# Mutations in a nanobody designed against a bacterial GIY-YIG domain-containing protein

Target, a bacterial GIY-YIG domain-containing protein: MAEQSWVVYLLKCGDNTLYCGVTNDLDRRLRQHNGEIKGGAKYTQARRPCELVYQEGCEDKSSAMKREYNLKQLSRIQKERLFERGA

Starting nanobody, numbered sequentially along the chain: QVQLVESGGGLVQAGGSLRLSCAASGFTSTRGNAAWYRQAPGKEREWVAAIALSGGLTRYADSVKGRFTISRDNAKNTVYLQMNSLKPEDTAVYYCNVYLEVALNRYEDYWGQGTQVTVSA

This is the structural model for those sequences.
């Protein structure tokens, strides 16, 4: 696999909760979360299916991790505004 | 200053198509989304579609899924809404919206003035 850009992303899970993560291979990571291949997260395993609803490119892993932390501080409403709804 | 200018509205017969444009300027951030909303007379403004400013992921309201397509031309900083198979119930003023991070975890909404779409039976 060629080197890939880092992203921060949000998943909307089967129980309507949101999961925030980082990866440099989003396609593979989504397959892991949904059980198509090994390596998923305990949180999303229990809450499948998980749908990608937001992604944002970052320059490197460190930037992605900082962005992940900051996105996690947003309220549910603020997170929803990133992908679906306004006021 | 952020400016959003919609165009492309008009009168069209049911089953027809229109393409709305939203020319955006005055920002460089990609943390947020662009969206289309619509408001019919006597009804609340409703969300129609959104596109992320980074990565271009799109989402649609159920009522328009399969008929409408949101897209973005990064070079022109313009957001489009291609509306196909139009129905009289799609009649509304359509608004362009940008939801944008203006400071760390502080987001602001920007709205255009709207463009009228009228679908005749």
């Amino acid at each position: 696999m060629a080197e890939q850009s880092w992203v921060v992303y949000l998943l909307k899970c089967g129980d309507n909760t949101l999961y925030c993560g980082v990866t440099n291979d989003l396609d593979r990571r989504l397959r892991q979360h949904n059980g198509e291949i090994k390596g998923g997260a305990k949180y999303t395993q229990a809450r499948r299916p998980c749908e990608l609803v937001y992604q944002e490119g970052c320059e490197d892993k460190s930037s992605a991790m900082k962005r992940e932390y900051n996105l996690k501080q947003l309220s549910r409403i603020q997170k929803e505004r990133l992908f679906e709804r306004g006021a | 200053q952020v400016q959003l200018v919609e165009s492309g509205g008009g009168l069209v017969q049911a089953g027809g198509s229109l393409r709305l444009s939203c020319a955006a300027s005055g920002f460089t951030s990609t943390r947020g989304n662009a969206a289309w909303y619509r408001q019919a007379p006597g009804k609340e403004r409703e969300w129609v579609a959104a596109i992320a400013l980074s990565g271009g992921l799109t989402r649609y309201a159920d009522s328009v899924k399969g008929r409408f397509t949101i897209s973005r031309d990064n070079a022109k900083n313009t957001v489009y809404l291609q509306m196909n198979s139009l129905k009289p119930e799609d009649t509304a003023v359509y608004y362009c919206n940008v939801y944008l991070e203006v400071a760390l975890n502080r987001y602001e909404d920007y709205w255009g003035q709207g463009t009228q779409v009228t679908v005749s039976a």

All structures and effects on binding reported here came from computation, not experiment.

## G55Q

The G55Q mutation left predicted binding essentially unchanged, and the starting design was retained. Glycine in CDR2 had only grazed target Q55, whereas glutamine lay against target Q55, E56 and G57. This extra contact brought no evident benefit.

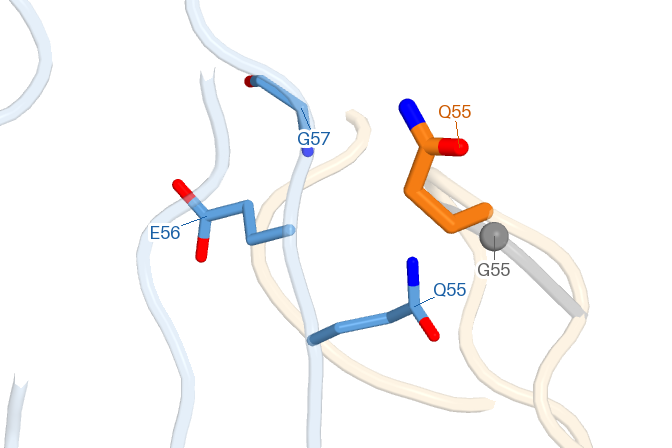
G55Q beside target Q55, E56 and G57, with the old side chain gray, the new one orange and target residues blue. In every panel, a dashed line is a polar contact in that particular model; the text counts only contacts that most of the models share.

## L57V

The L57V mutant was predicted to bind more tightly and became the best design so far. Valine kept this CDR2 position's contacts with target L52, V53 and Y54 and added Q55. Elsewhere, binder G32 gained a backbone hydrogen bond to target Y54 and framework Y37 met target R85, while binder R31 lost its salt bridge to target E56. The shorter side chain may have let the nanobody settle closer to the target strand.

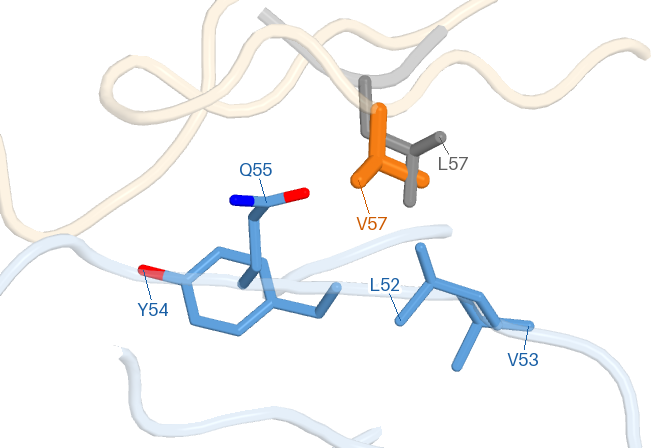
L57V with target L52, V53, Y54 and Q55.

## Y99W

With Y99W, the modelled interaction became much weaker. Tryptophan in CDR3 touched target R81 and L82, as tyrosine had. Binder R31 regained its salt bridge, but binder G32 lost its bond to target Y54, suggesting that the larger ring disturbed the surrounding fit.

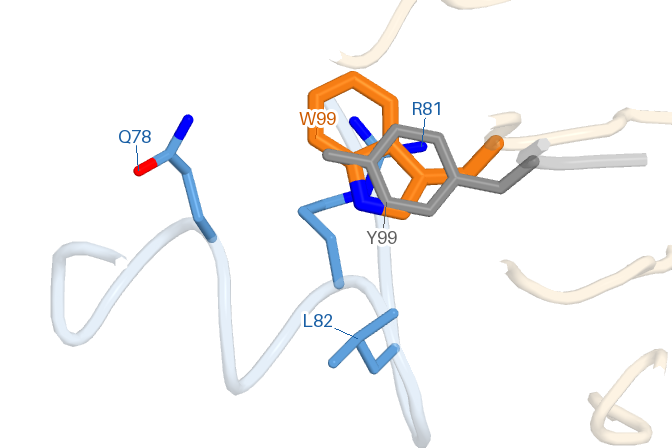
Y99W with target Q78, R81 and L82.

## R31K

R31K made no appreciable difference to predicted binding and was not adopted. Like arginine, lysine in CDR1 rested against target E56 and R67, keeping a positive charge near that of R67.

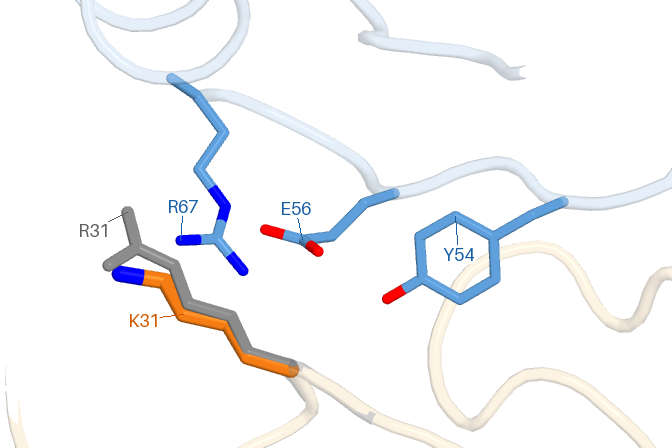
R31K with target Y54, E56 and R67.

## A52N

The A52N mutant was expected to be a weaker binder. Asparagine preserved the CDR2 contact with target Y54 and hydrogen-bonded to the backbone of target Q55 and L82. Binder G55 also gained a backbone bond to target Q55, and binder R31 recovered its salt bridge, but the G32 bond disappeared. The new polar contacts perhaps failed to repay the cost of fitting a larger, polar group here.

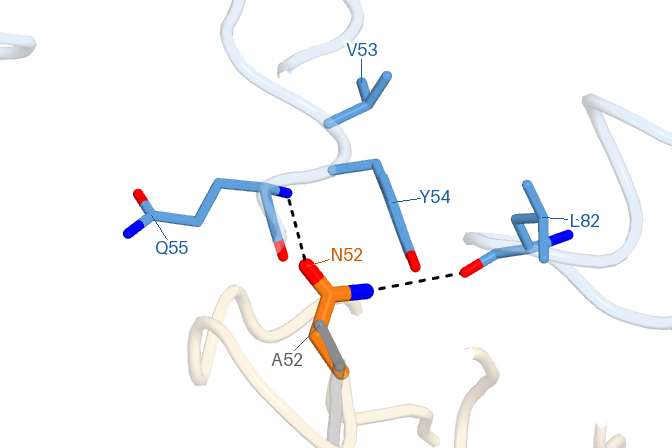
A52N with target V53, Y54, Q55 and L82.

## N97R

By the model, N97R made the nanobody less likely to bind. Asparagine at the base of CDR3 had hardly reached target R81, and arginine placed a like charge beside it. Repulsion was the probable cause, despite the return of the binder's R31 salt bridge.

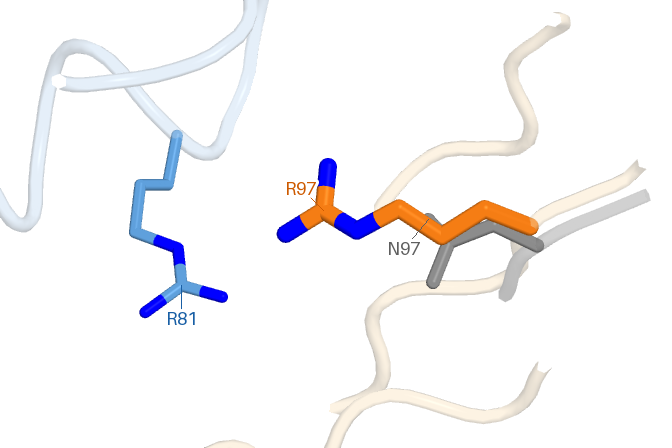
N97R beside target R81.

## N105L

The modelled interaction grew stronger with N105L, making L57V+N105L the best design so far. Leucine in CDR3 gave up asparagine's hydrogen bond to the backbone of target N70 but stayed against N70 and L74. A nonpolar side chain probably suited the neighbouring target leucine better. Binder R31 also regained its salt bridge to target E56, although weaker mutants had done the same.

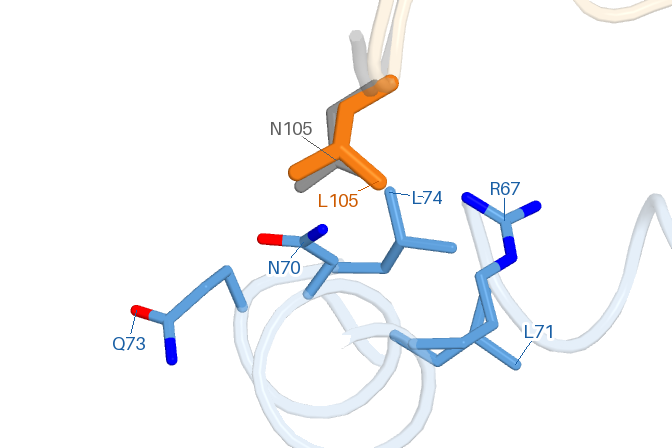
N105L with target R67, N70, L71, Q73 and L74.

## G55T

The G55T mutant was predicted to bind far more weakly. Unlike glycine, threonine sat against target Q55 and E56 and hydrogen-bonded to the Q55 backbone. However, binder V57 lost target L52 and V53, and binder G32 lost its bond to target Y54. Since glutamine had been tolerated in the starting design, branching close to the backbone may have been what displaced the loop.

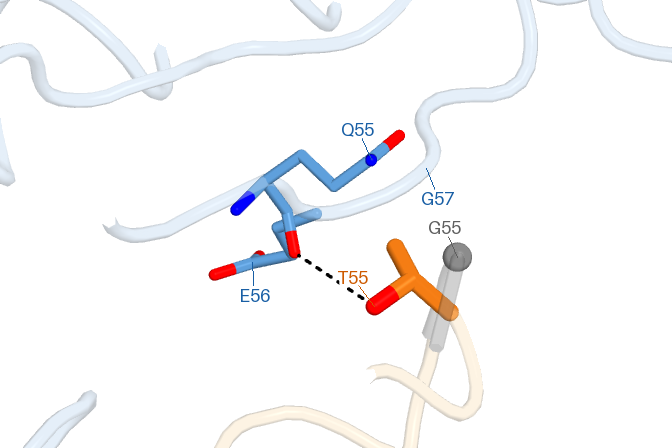
G55T with target Q55, E56 and G57.

## S54P

S54P weakened the modelled interaction. Serine in CDR2 had hydrogen-bonded to the backbone of target G57, whereas proline, which cannot donate such a bond, simply touched target Y54 and E56. The disturbance appeared to spread: binder G32, V57 and Y99 lost their contacts with target Y54, Q55 and L82, respectively.

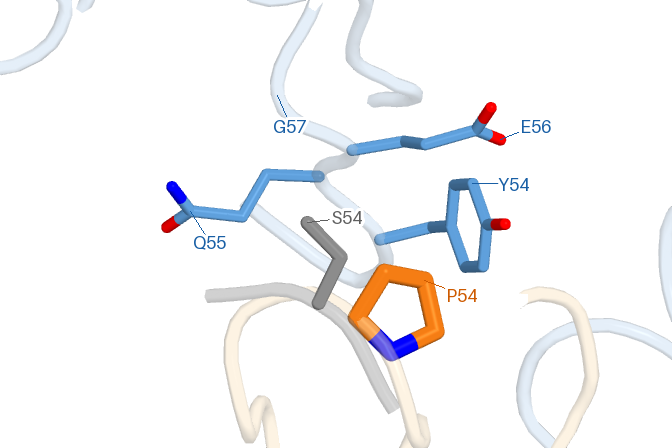
S54P with target Y54, Q55, E56 and G57.

## Y99I

Y99I produced what was expected to be a much weaker binder. Isoleucine reached target R81 but no longer L82. Binder N33 lost its hydrogen bonds to the backbone of both, and the G32 bond also went. New contacts from binder N33 to target F83 and from binder Y37 to the target R85 backbone did not compensate. Together with Y99W, this suggested a site closely matched to tyrosine's size and shape.

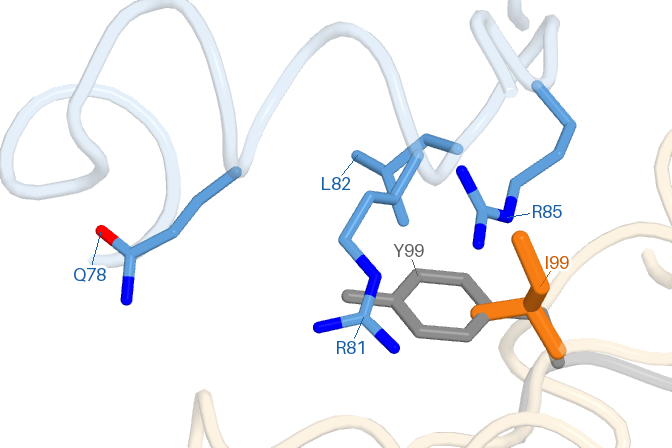
Y99I with target Q78, R81, L82 and R85.

## G32E

By the model, the G32E mutant was far less likely to bind. Glycine in CDR1 had made a backbone hydrogen bond to target Y54, but the mutant could not be placed reliably on the target. Its contacts were therefore unknown, though so close an approach plausibly left no room for a charged side chain.

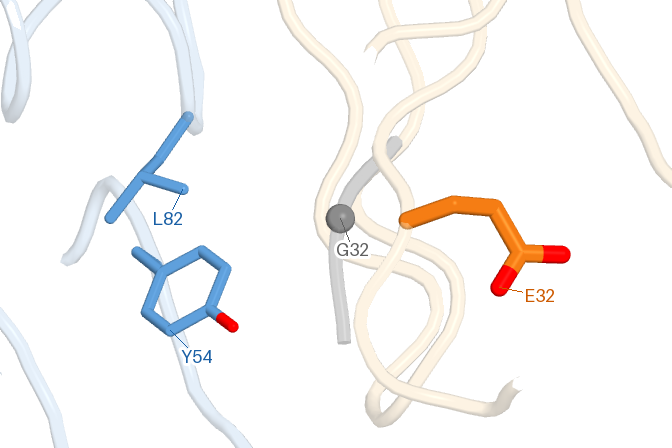
G32E near target Y54 and L82.

## E101Y

The modelled interaction weakened sharply with E101Y. Glutamate in CDR3 had formed a salt bridge with target R67, which the neutral tyrosine scarcely contacted. The charge pair thus appeared to be an important anchor.

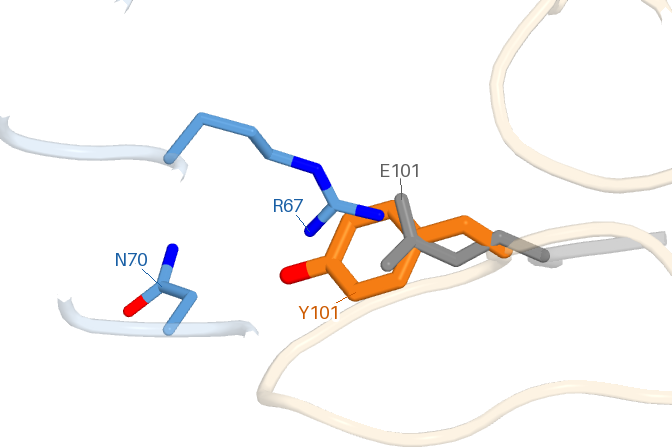
E101Y near target R67 and N70.

## N33W

N33W made binding much less likely, by the model. Asparagine in CDR1 had rested on target L82 and hydrogen-bonded to the backbone of target R81 and L82. No trustworthy complex emerged for the mutant, perhaps because the bulky indole could neither fit nor reproduce those bonds.

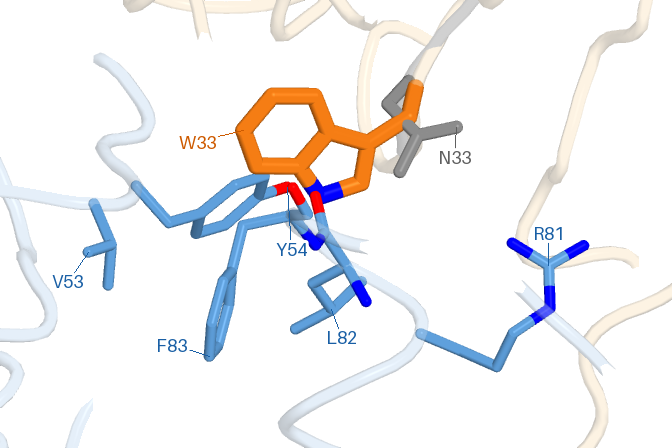
N33W laid onto the earlier design's pose, with target V53, Y54, R81, L82 and F83.

## R31K in the L57V+N105L background

In this background, R31K again left predicted binding about the same and was not kept. Lysine stayed against target E56 and R67 but lacked arginine's salt bridge to E56, implying that this bridge contributed little.

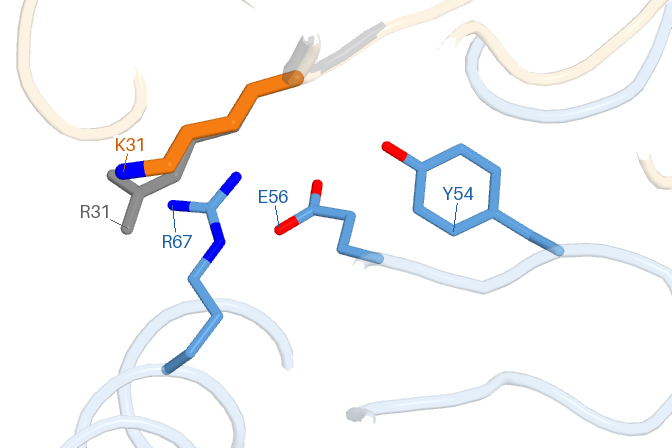
R31K alongside target Y54, E56 and R67.

## D109E

The D109E mutant was predicted to bind about as tightly as the best design so far, which was retained. Both acids formed a salt bridge from CDR3 to target R81, whose flexible side chain presumably accommodated the extra length.

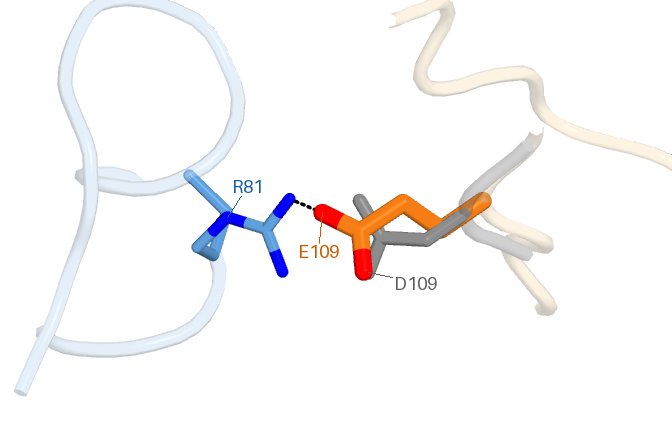
D109E beside target R81.

## G55Y

With G55Y, the nanobody was expected to be a weaker binder. Tyrosine extended well beyond glycine to meet target V7, Q55, E56 and G57, and the contacts alone did not explain the decline. As with glutamine and threonine, covering more surface here brought no gain.

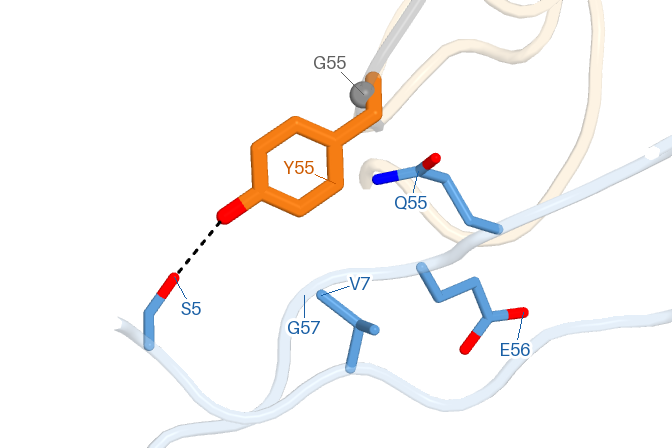
G55Y with target S5, V7, Q55, E56 and G57.

## Y107W

The Y107W mutant was predicted to bind more weakly. Tryptophan kept the CDR3 contacts with target L74 and L82 but lost tyrosine's hydrogen bond to target R67, and binder L105 parted from target L74. Both the hydroxyl and the smaller ring may therefore have mattered.

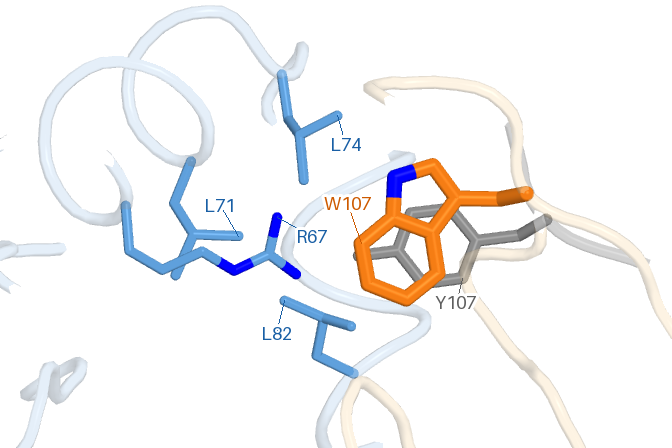
Y107W with target R67, L71, L74 and L82.

## R59E

R59E left the nanobody far less likely to bind, by the model. Arginine in CDR2, although near the positive target K12, had formed salt bridges with target E51 and E84 and lain against V53 and F83. The mutant's position on the target was uncertain, but reversing the charge would probably have turned those bridges into repulsion.

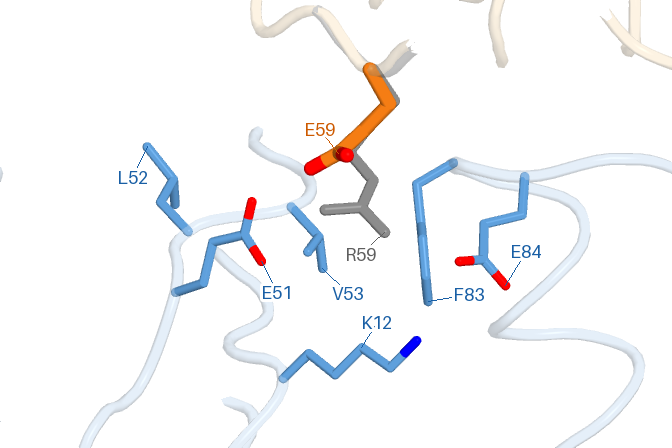
R59E laid onto the earlier design's pose, with target K12, E51, L52, V53, F83 and E84.

## S54I

The modelled interaction became weaker with S54I. Isoleucine kept the contact with target E56 but lost the hydrogen bond to the target G57 backbone, and binder V57 no longer met target Y54. Proline had forfeited the same bond, pointing to a role for serine's small, polar side chain.

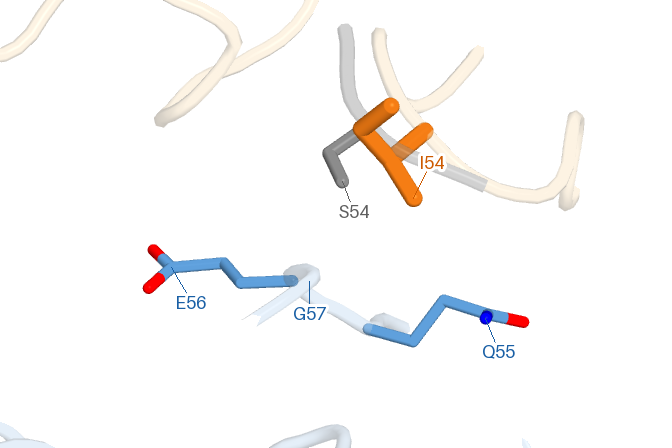
S54I with target Q55, E56 and G57.

## The final design and the target's preferences

The best design overall was L57V+N105L, which had a confidently modelled interface and was predicted to bind far more tightly than the starting nanobody.

Final sequence: QVQLVESGGGLVQAGGSLRLSCAASGFTSTRGNAAWYRQAPGKEREWVAAIALSGGVTRYADSVKGRFTISRDNAKNTVYLQMNSLKPEDTAVYYCNVYLEVALLRYEDYWGQGTQVTVSA

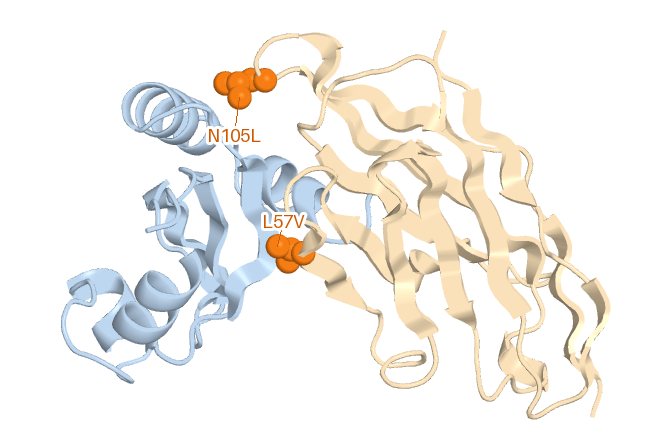
The final complex, with the target pale blue, the binder pale orange and the side chains that differ from the start as orange spheres.

Along the target strand from L52 to G57, the predictions favored compact binder residues: glycine at 32, alanine at 52, a hydrogen-bonding serine at 54 and valine at 57. Binder position 55 tolerated glutamine but gained nothing over glycine.

On the helical surface around target L74, R81 and L82, they favored leucine at binder position 105, tyrosines at 99 and 107, and asparagine at 33 to engage the target backbone. They also favored complementary charges, with binder R59 facing target E51 and E84, and binder E101 facing target R67. Either acid served at binder position 109 opposite target R81, and either arginine or lysine at 31. Binder Y37, W47 and L104 also touched the target but were not varied.

The predictions argued against added bulk at binder positions 32, 33, 52, 99 and 107, isoleucine at 99, proline or isoleucine at 54, and threonine or tyrosine at 55. They likewise disfavored a positive charge beside target R81 and the loss of the charge pairs at binder positions 59 and 101. Extra contacts or hydrogen bonds were no guarantee of tighter predicted binding, particularly when neighbouring ones were lost.